Interviewer: What surface of the target does this binder cover?

Designer: A patch of helices and connecting loops on acyl carrier protein from an unclassified Paenibacillus, where hydrophobic side chains lie among charged ones. All structures and binding changes here come from computer prediction, not laboratory measurement.

Interviewer: The target sequence is: MMTLPSSKAMTADLKHLIAEVIEKPELEYVLDMEQAIEEYGIDSMKIIRLIVLIESRFNIAFADEELVLDNFSTLQSIADKVLAKCGVHS

The starting binder, an antibody Fv, is: VH: QVQLQESGPGLVKPSETLSLTCTVSGGSISSRSINWGWIRQPPGKGLEWIGSINQYGVTSYNPSLKSRVTISVDTSKNQFSLKMNSMTAADTAVYYCARGSSRSGGLGGLSDLDLLDYWGQGTLVTVSS VL: QSALTQPPSVSGAPGQRVAISCTGSSAKIGVYIRVHWYQQLPRTAPKLLIYGSNKRASGVPDRFSGSQSGTSASLVITGLQPEDEADYFCQSIDLRQNRYVFGTGTKVTVL

Here is the predicted structure of the unmutated complex.
């Protein structure tokens, strides 16, 4: 049986990583899945750092064509890409 | 098409606060994936990024300056502003505003974001008693 | 000052090739960190020249080219012309200090 990470567990991990990158741990549990991550303070420098942390945490690698802003615009879009990569990677 | 213009005093006394405004024309400050930045250049020296702000008012600051810098945005006036406290002679520089934009179609190594494609003409700020 | 390192000056005769290096640590230039180049003509604001290490901005002649290898980037000007006399700055980000960084600048002189 191939196991995928729980969507809830993965979402919790992503919220933790985002809160770490923006240096606001109090926001970890109130992050909105549909809001643009720019509104929480993820600028281009932080988006690069976030991508590196995601690849390390979930042991995945994004292809160059996947590294487009639309894939990383909301927490939900990030979660969807990570879930897809983990399912393929397993 | 997009134009940026700095305005503010050219002379500031030591220990006082610098206040500059950048007016954006030919485009909207309320654009997605744009960071509006301040950069300075001491005469005859290199460029130093001060900080930036997005349309939502979210700021990023150079850690070496963060304690005395505030950047703000006023979307109704299509402007963003810089305040820098406790000015010293070492802060004498040309101050530029600039637009940090992203190219679509791929990150290509992730730093195709926030390339500085439009700059103001710059304003010399001298700190002198 | 945590800047990217560039030679302070390079020179060449009209028609010749000059190259400008830009070097930093892996936190400043690397797999995820590309380099942008700006041309600054005397008493003017910088202008974007090369982005993403090797892509020319709109209106930039093809005698300008850029590349990146390891923790180093390079700007090359072939067919050097008098109007190329300017200061050139590289720019990237510093992931460790979470800031944009510029190179120390290179003055290109046309002999």
């Amino acid at each position: 049986m191939m196991t995928l990470p729980s969507s809830k567990a993965m979402t919790a991990d992503l919220k933790h990583l985002i809160a770490e990158v923006i240096e606001k741990p109090e926001l970890e549990y109130v992050l909105d899945m549909e809001q643009a991550i720019e509104e929480y303070g993820i600028d281009s420098m932080k988006i690069i750092r976030l991508i590196v942390l995601i690849e390390s945490r979930f042991n995945i690698a994004f292809a160059d064509e996947e590294l487009v802003l639309d894939n990383f615009s909301t927490l939900q879009s990030i979660a969807d890409k990570v879930l897809a990569k983990c399912g393929v990677h397993s | 098409q997009v134009q940026l213009q700095e305005s503010g005093p050219g002379l500031v006394k030591p220990s006082e606060t610098l206040s500059l405004t950048c007016t954006v024309s030919g485009g909207s400050i309320s654009s997605r994936s744009i960071n509006w930045g301040w950069i300075r250049q001491p005469p005859g020296k290199g460029l130093e990024w001060i900080g930036s702000i997005n349309q939502y008012g979210v700021t990023s600051y150079n850690p070496s300056l963060k304690s005395r810098v505030t950047i703000s945005v006023d979307t109704s006036k299509n402007q963003f502003s810089l305040k820098m406290n406790s000015m010293t002679a070492a802060d004498t520089a040309v101050y530029y505003c600039a637009r940090g934009s992203s190219r679509s179609g791929g990150l290509g190594g992730l730093s195709d974001l926030d390339l500085l494609d439009y700059w103001g003409q710059g304003t010399l700020v001298t700190v002198s008693s | 000052q945590s800047a990217l390192t560039q030679p302070p000056s390079v020179s060449g005769a009209p028609g010749q090739r000059v190259a400008i290096s830009c070097t930093g640590s892996s936190a400043k230039i690397g797999v995820y960190i590309r380099v942008h180049w700006y041309q600054q003509l005397p008493r003017t604001a910088p202008k974007l020249l090369i982005y993403g290490s090797n892509k020319r901005a709109s209106g930039v002649p093809d005698r300008f080219s850029g590349s990146q290898s390891g923790t180093s980037a390079s700007l090359v000007i072939t067919g050097l012309q008098p109007e190329d006399e300017a200061d050139y700055f590289c720019q990237s980000i510093d992931l460790r200090q979470n800031r944009y960084v510029f190179g120390t600048g290179t003055k290109v002189t046309v002999l």

How are residues named?

Designer: Binder residues carry HC for heavy chain or LC for light chain; unprefixed residues belong to the target. Numbering runs sequentially along each chain, without an antibody scheme.

Interviewer: The first candidate has Y to P at position 100, in LC CDR3. What happens?

Designer: It is expected to hurt. LC Y100 hydrogen-bonds to S44 and rests against M45, whereas with proline no reliable complex emerges. Proline's short ring and constrained backbone may suit this loop poorly. The starting antibody remains the working design.

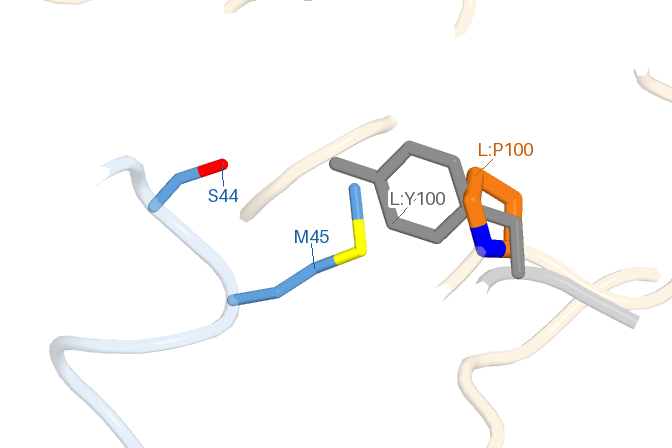
LC Y to P at position 100 beside S44 and M45, with the old side chain gray, the new one orange and target residues blue. The close-ups each come from a single predicted structure, whose polar contacts are dashed; the description keeps to bonds found in a majority of the models.

Interviewer: And Y to N at position 56, in HC CDR2?

Designer: Predicted binding holds steady. Tyrosine lies against E38 and E39, while asparagine only grazes E39, so the ring seems dispensable. Elsewhere, HC S60 gains a hydrogen bond to K46 and LC Y100 loses its bond to S44. Neutral mutations like this are not kept.

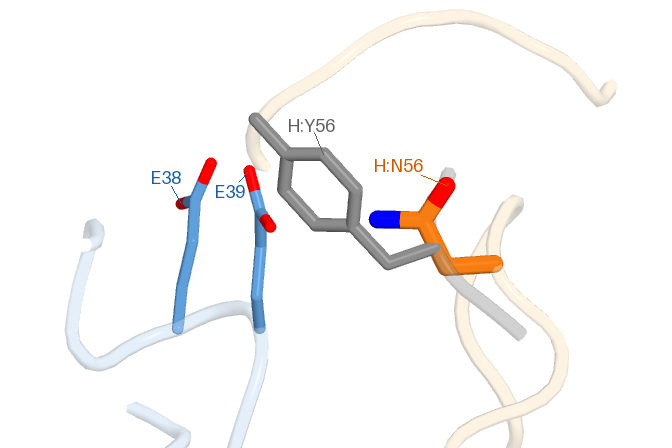
HC Y to N at position 56, with E38 and E39.

Interviewer: What about S to T at position 111, in HC CDR3?

Designer: Little change is expected. Serine has no steady target contact, and threonine, one methyl larger, merely brushes L67.

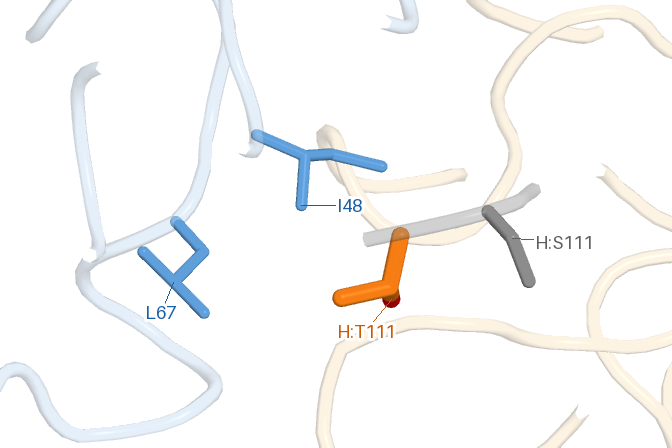
HC S to T at position 111, with I48 and L67.

Interviewer: Suppose HC takes Y to D at position 56 and S to G at position 60 in CDR2, plus L to Q at position 113 in CDR3?

Designer: That is expected to hurt, and is dropped. Originally, HC Y56 meets E38 and E39, HC S60 hydrogen-bonds to D43, and HC L113 lies against S44 and L69. The candidate cannot be placed reliably. Charge repulsion, a missing hydroxyl or lost hydrophobic contact could each contribute.

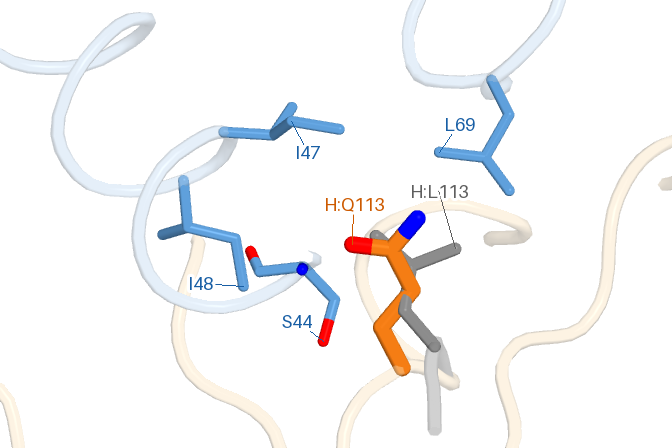
HC L to Q at position 113, with S44, I47, I48 and L69.

Interviewer: How does S to N at position 102, in HC CDR3, fare?

Designer: It is predicted to be neutral. Serine skims L69, and asparagine skims both S44 and L69. LC Y100 again loses its hydrogen bond to S44 without evident cost.

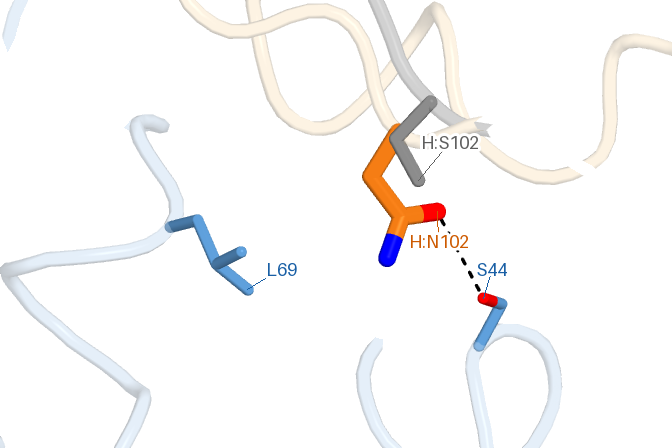
HC S to N at position 102, with S44 and L69.

Interviewer: And L to I at position 107, in HC CDR3?

Designer: Expected binding stays about level. Moving the side chain's branch trades a faint contact with V68 for one with D64.

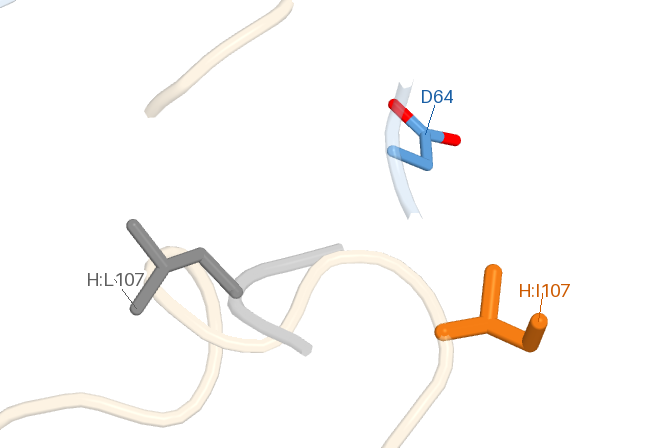
HC L to I at position 107 near D64, with the old binder overlaid on the new pose.

Interviewer: What does G to R at position 109, in HC CDR3, do?

Designer: It is expected to help, and joins the working design. Glycine has no steady contact, while arginine lightly touches D64, L67 and V68. HC R103 gains a salt bridge with D70 and HC G108 a backbone hydrogen bond with L69, though HC D114 loses its packing against S44. Replacing flexible glycine may settle the loop, and positive charge plausibly suits this acidic stretch.

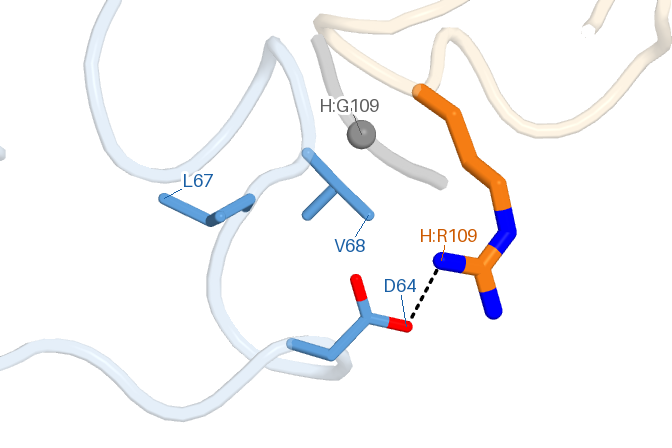
HC G to R at position 109 near D64, L67 and V68, with the old binder overlaid on the new pose.

Interviewer: And G to S at position 105, in the same loop?

Designer: No real difference is predicted. Neither residue makes lasting contact with the target.

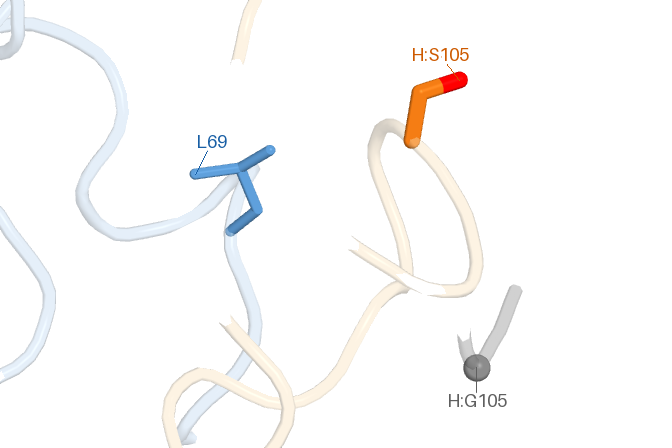
HC G to S at position 105 near L69, with the old binder overlaid on the new pose.

Interviewer: In LC CDR3, what about I to L at position 93, D to R at position 94 and N to F at position 98?

Designer: Together they are expected to hurt badly, and are discarded. In the working design, LC I93 sits against M45, LC N98 contacts and hydrogen-bonds to R49, and LC D94 has no steady target partner. Afterward there is no dependable pose, and no single mutation can be blamed.

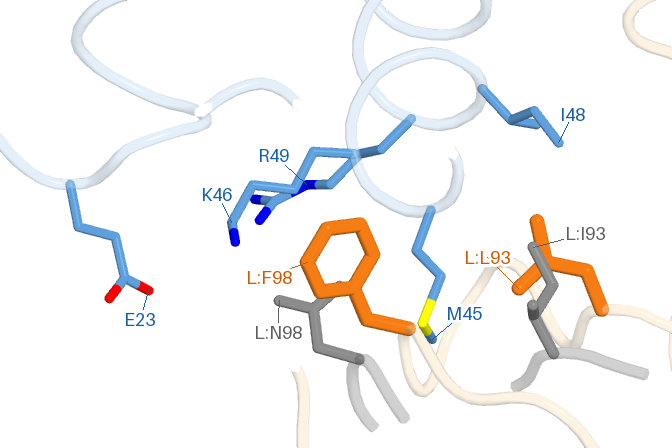
LC N to F at position 98 and I to L at position 93, with E23, M45, K46, I48 and R49.

Interviewer: Another candidate spans both CDR3 loops: HC D to G at position 114, LC R to K at position 99 and LC Y to R at position 100. The result?

Designer: Predicted binding is much the same. HC position 114 loses a faint touch on S44, and LC position 99 still grazes M45. At LC position 100, the S44 hydrogen bond and M45 packing fade to light contacts. Tyrosine thus seems replaceable in this combination, suggesting the earlier penalty is more particular to proline.

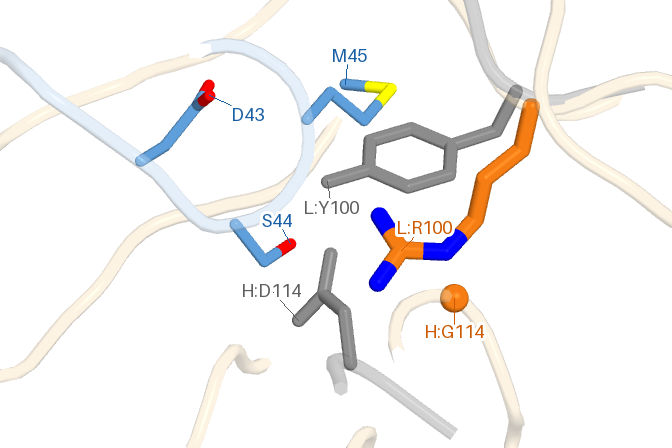
LC Y to R at position 100 and HC D to G at position 114, with D43, S44 and M45.

Interviewer: What about one mutation in each HC CDR: N to L at position 35, V to I at position 58 and D to N at position 114?

Designer: The set is expected to help, and all three carry forward. HC L35 packs against D43, which asparagine only brushed, and HC I58 keeps valine's contact with G41. Where aspartate grazed S44, HC N114 nestles against S44 and M45, hydrogen-bonding to both backbones and the serine side chain. HC L110 loses its I47 packing. An amide can donate hydrogen bonds and avoids negative charge near D43, which may matter, but the credit belongs to the set.

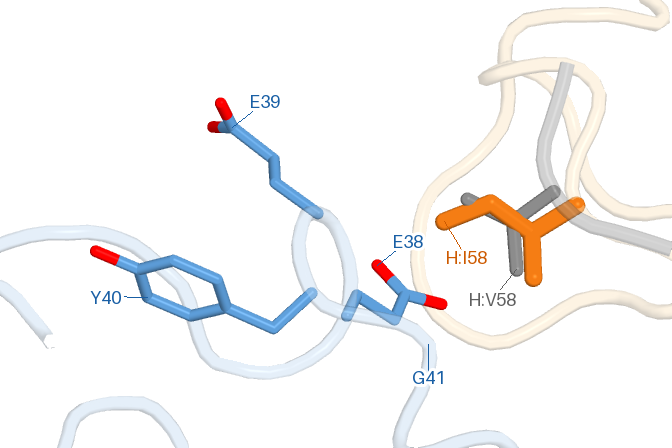
HC V to I at position 58, with E38, E39, Y40 and G41.

Interviewer: And N to I at position 98, in LC CDR3?

Designer: This mutation is expected to help and enters the working design. Asparagine at this stage rests against K46; isoleucine reaches M45, K46 and R49. Its hydrocarbon probably suits methionine and the long carbon stems of the two basic residues.

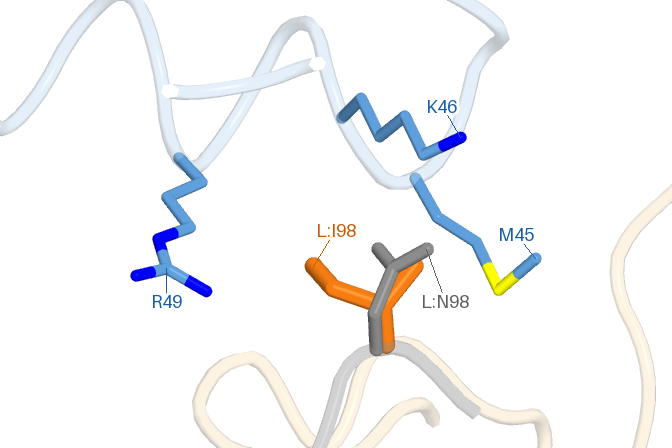
LC N to I at position 98, with M45, K46 and R49.

Interviewer: What follows from S to N at position 60, in HC CDR2?

Designer: Essentially no change in predicted binding. Asparagine keeps the D43 hydrogen bond, adds one to K46 and meets M45. HC L35 and HC L110 also gain packing, but HC N54 loses its bond to the E38 backbone. Extra contacts need not bring a gain.

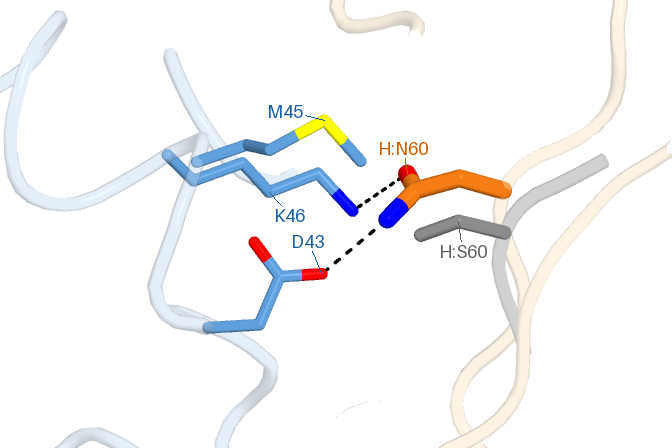
HC S to N at position 60, with D43, M45 and K46.

Interviewer: How about L to H at position 107, in HC CDR3?

Designer: The expected effect is negligible. Both residues skim V68, and histidine also skims D70. A backbone hydrogen bond appears between HC G106 and D70 without evident benefit.

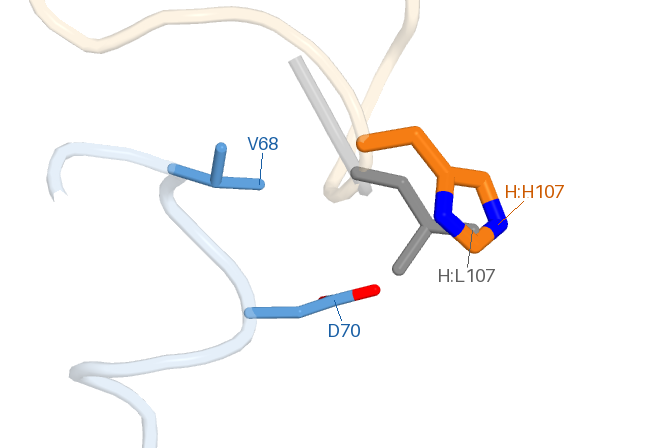
HC L to H at position 107, with V68 and D70.

Interviewer: And N to G at position 114, in HC CDR3?

Designer: It is expected to hurt severely, so asparagine stays. Glycine loses the hydrogen bonds to S44 and the packing against S44 and M45, and LC I98 loses its M45 packing too. New contacts from HC S60 and HC L110 do not compensate. Glycine was tolerated earlier, but there it replaced a loosely engaged aspartate alongside other mutations.

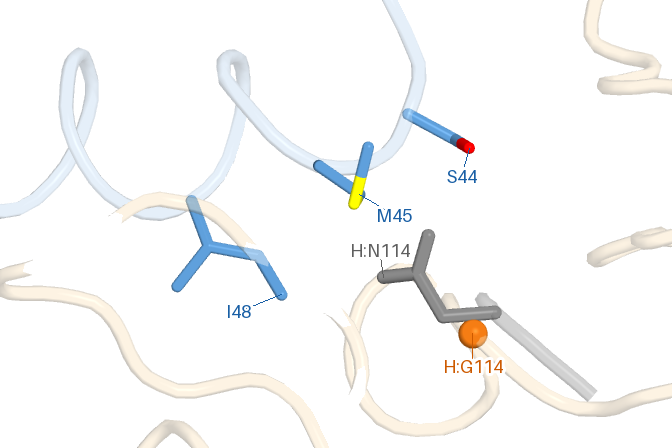
HC N to G at position 114, with S44, M45 and I48.

Interviewer: What of L to R at position 107, in HC CDR3?

Designer: It is expected neither to help nor to hurt. Like histidine, arginine adds a light touch on D70 to that on V68, and HC G106 bonds to the D70 backbone.

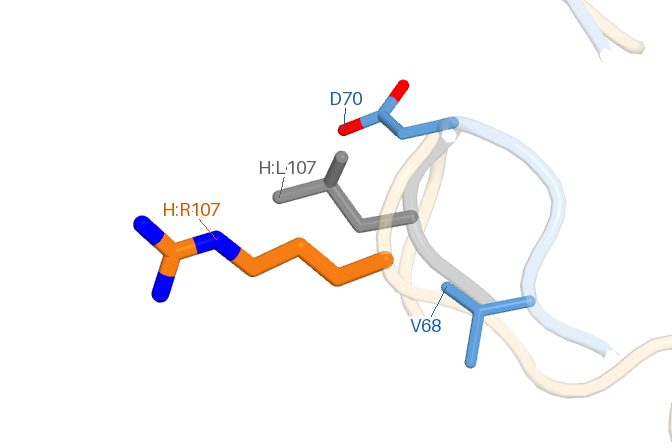
HC L to R at position 107, with V68 and D70.

Interviewer: And I to S at position 93, in LC CDR3?

Designer: That is expected to hurt greatly, and is not kept. Isoleucine presses against M45, while serine yields no trustworthy pose. A small polar side chain probably cannot supply that hydrophobic support.

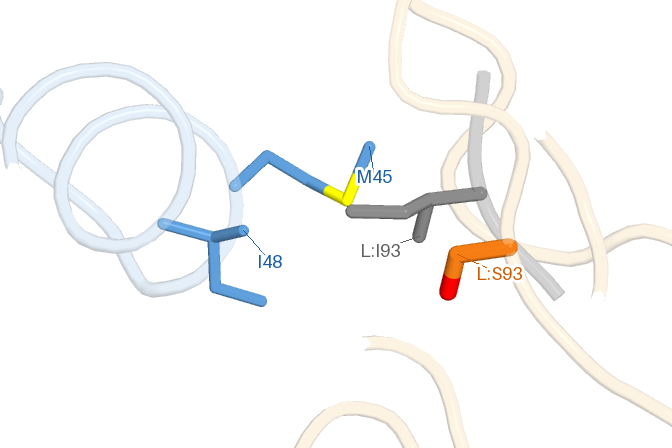
LC I to S at position 93, with M45 and I48.

Interviewer: Which design is best overall?

Designer: The one carrying HC L35, HC I58, HC R109, HC N114 and LC I98. It is predicted to bind far better than the start, with moderate confidence in its interface.

Its sequence is: VH: QVQLQESGPGLVKPSETLSLTCTVSGGSISSRSILWGWIRQPPGKGLEWIGSINQYGITSYNPSLKSRVTISVDTSKNQFSLKMNSMTAADTAVYYCARGSSRSGGLGRLSDLNLLDYWGQGTLVTVSS VL: QSALTQPPSVSGAPGQRVAISCTGSSAKIGVYIRVHWYQQLPRTAPKLLIYGSNKRASGVPDRFSGSQSGTSASLVITGLQPEDEADYFCQSIDLRQIRYVFGTGTKVTVL

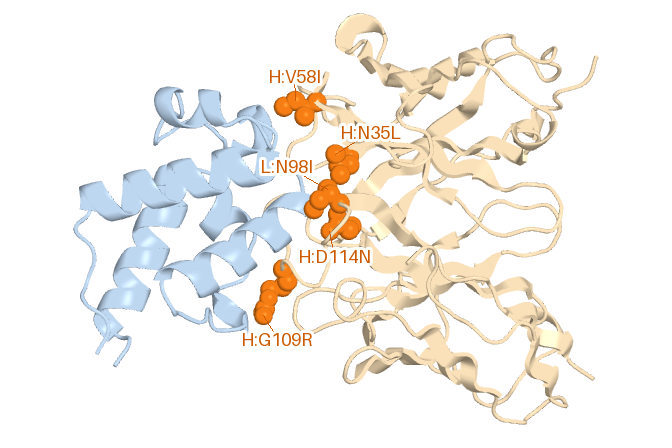
The whole final complex, with the target pale blue, the binder pale orange and side chains that differ from the start as orange spheres.

Interviewer: So what does this target want from a binder?

Designer: The predictions favor hydrophobic cover around M45, especially from LC I93 and LC I98, alongside HC W49 and LC Y100. Beside it, they favor an amide at HC position 114, hydrogen-bonded to S44.

Along D64 to D70, they favor arginine over glycine at HC position 109. In the final model it bonds to the D64 backbone, while HC G108 and HC L110 pair with the L69 and L67 backbones, and HC L110 lies against I51, L67, L69 and F72. Aliphatic side chains at HC positions 35 and 58 fit against D43 and G41, though their separate value is unknown.

The predictions argue against serine at LC position 93, proline at LC position 100 and glycine in place of HC N114. Substitutions at the scarcely engaged HC positions 102, 105, 107 and 111 appear to offer little.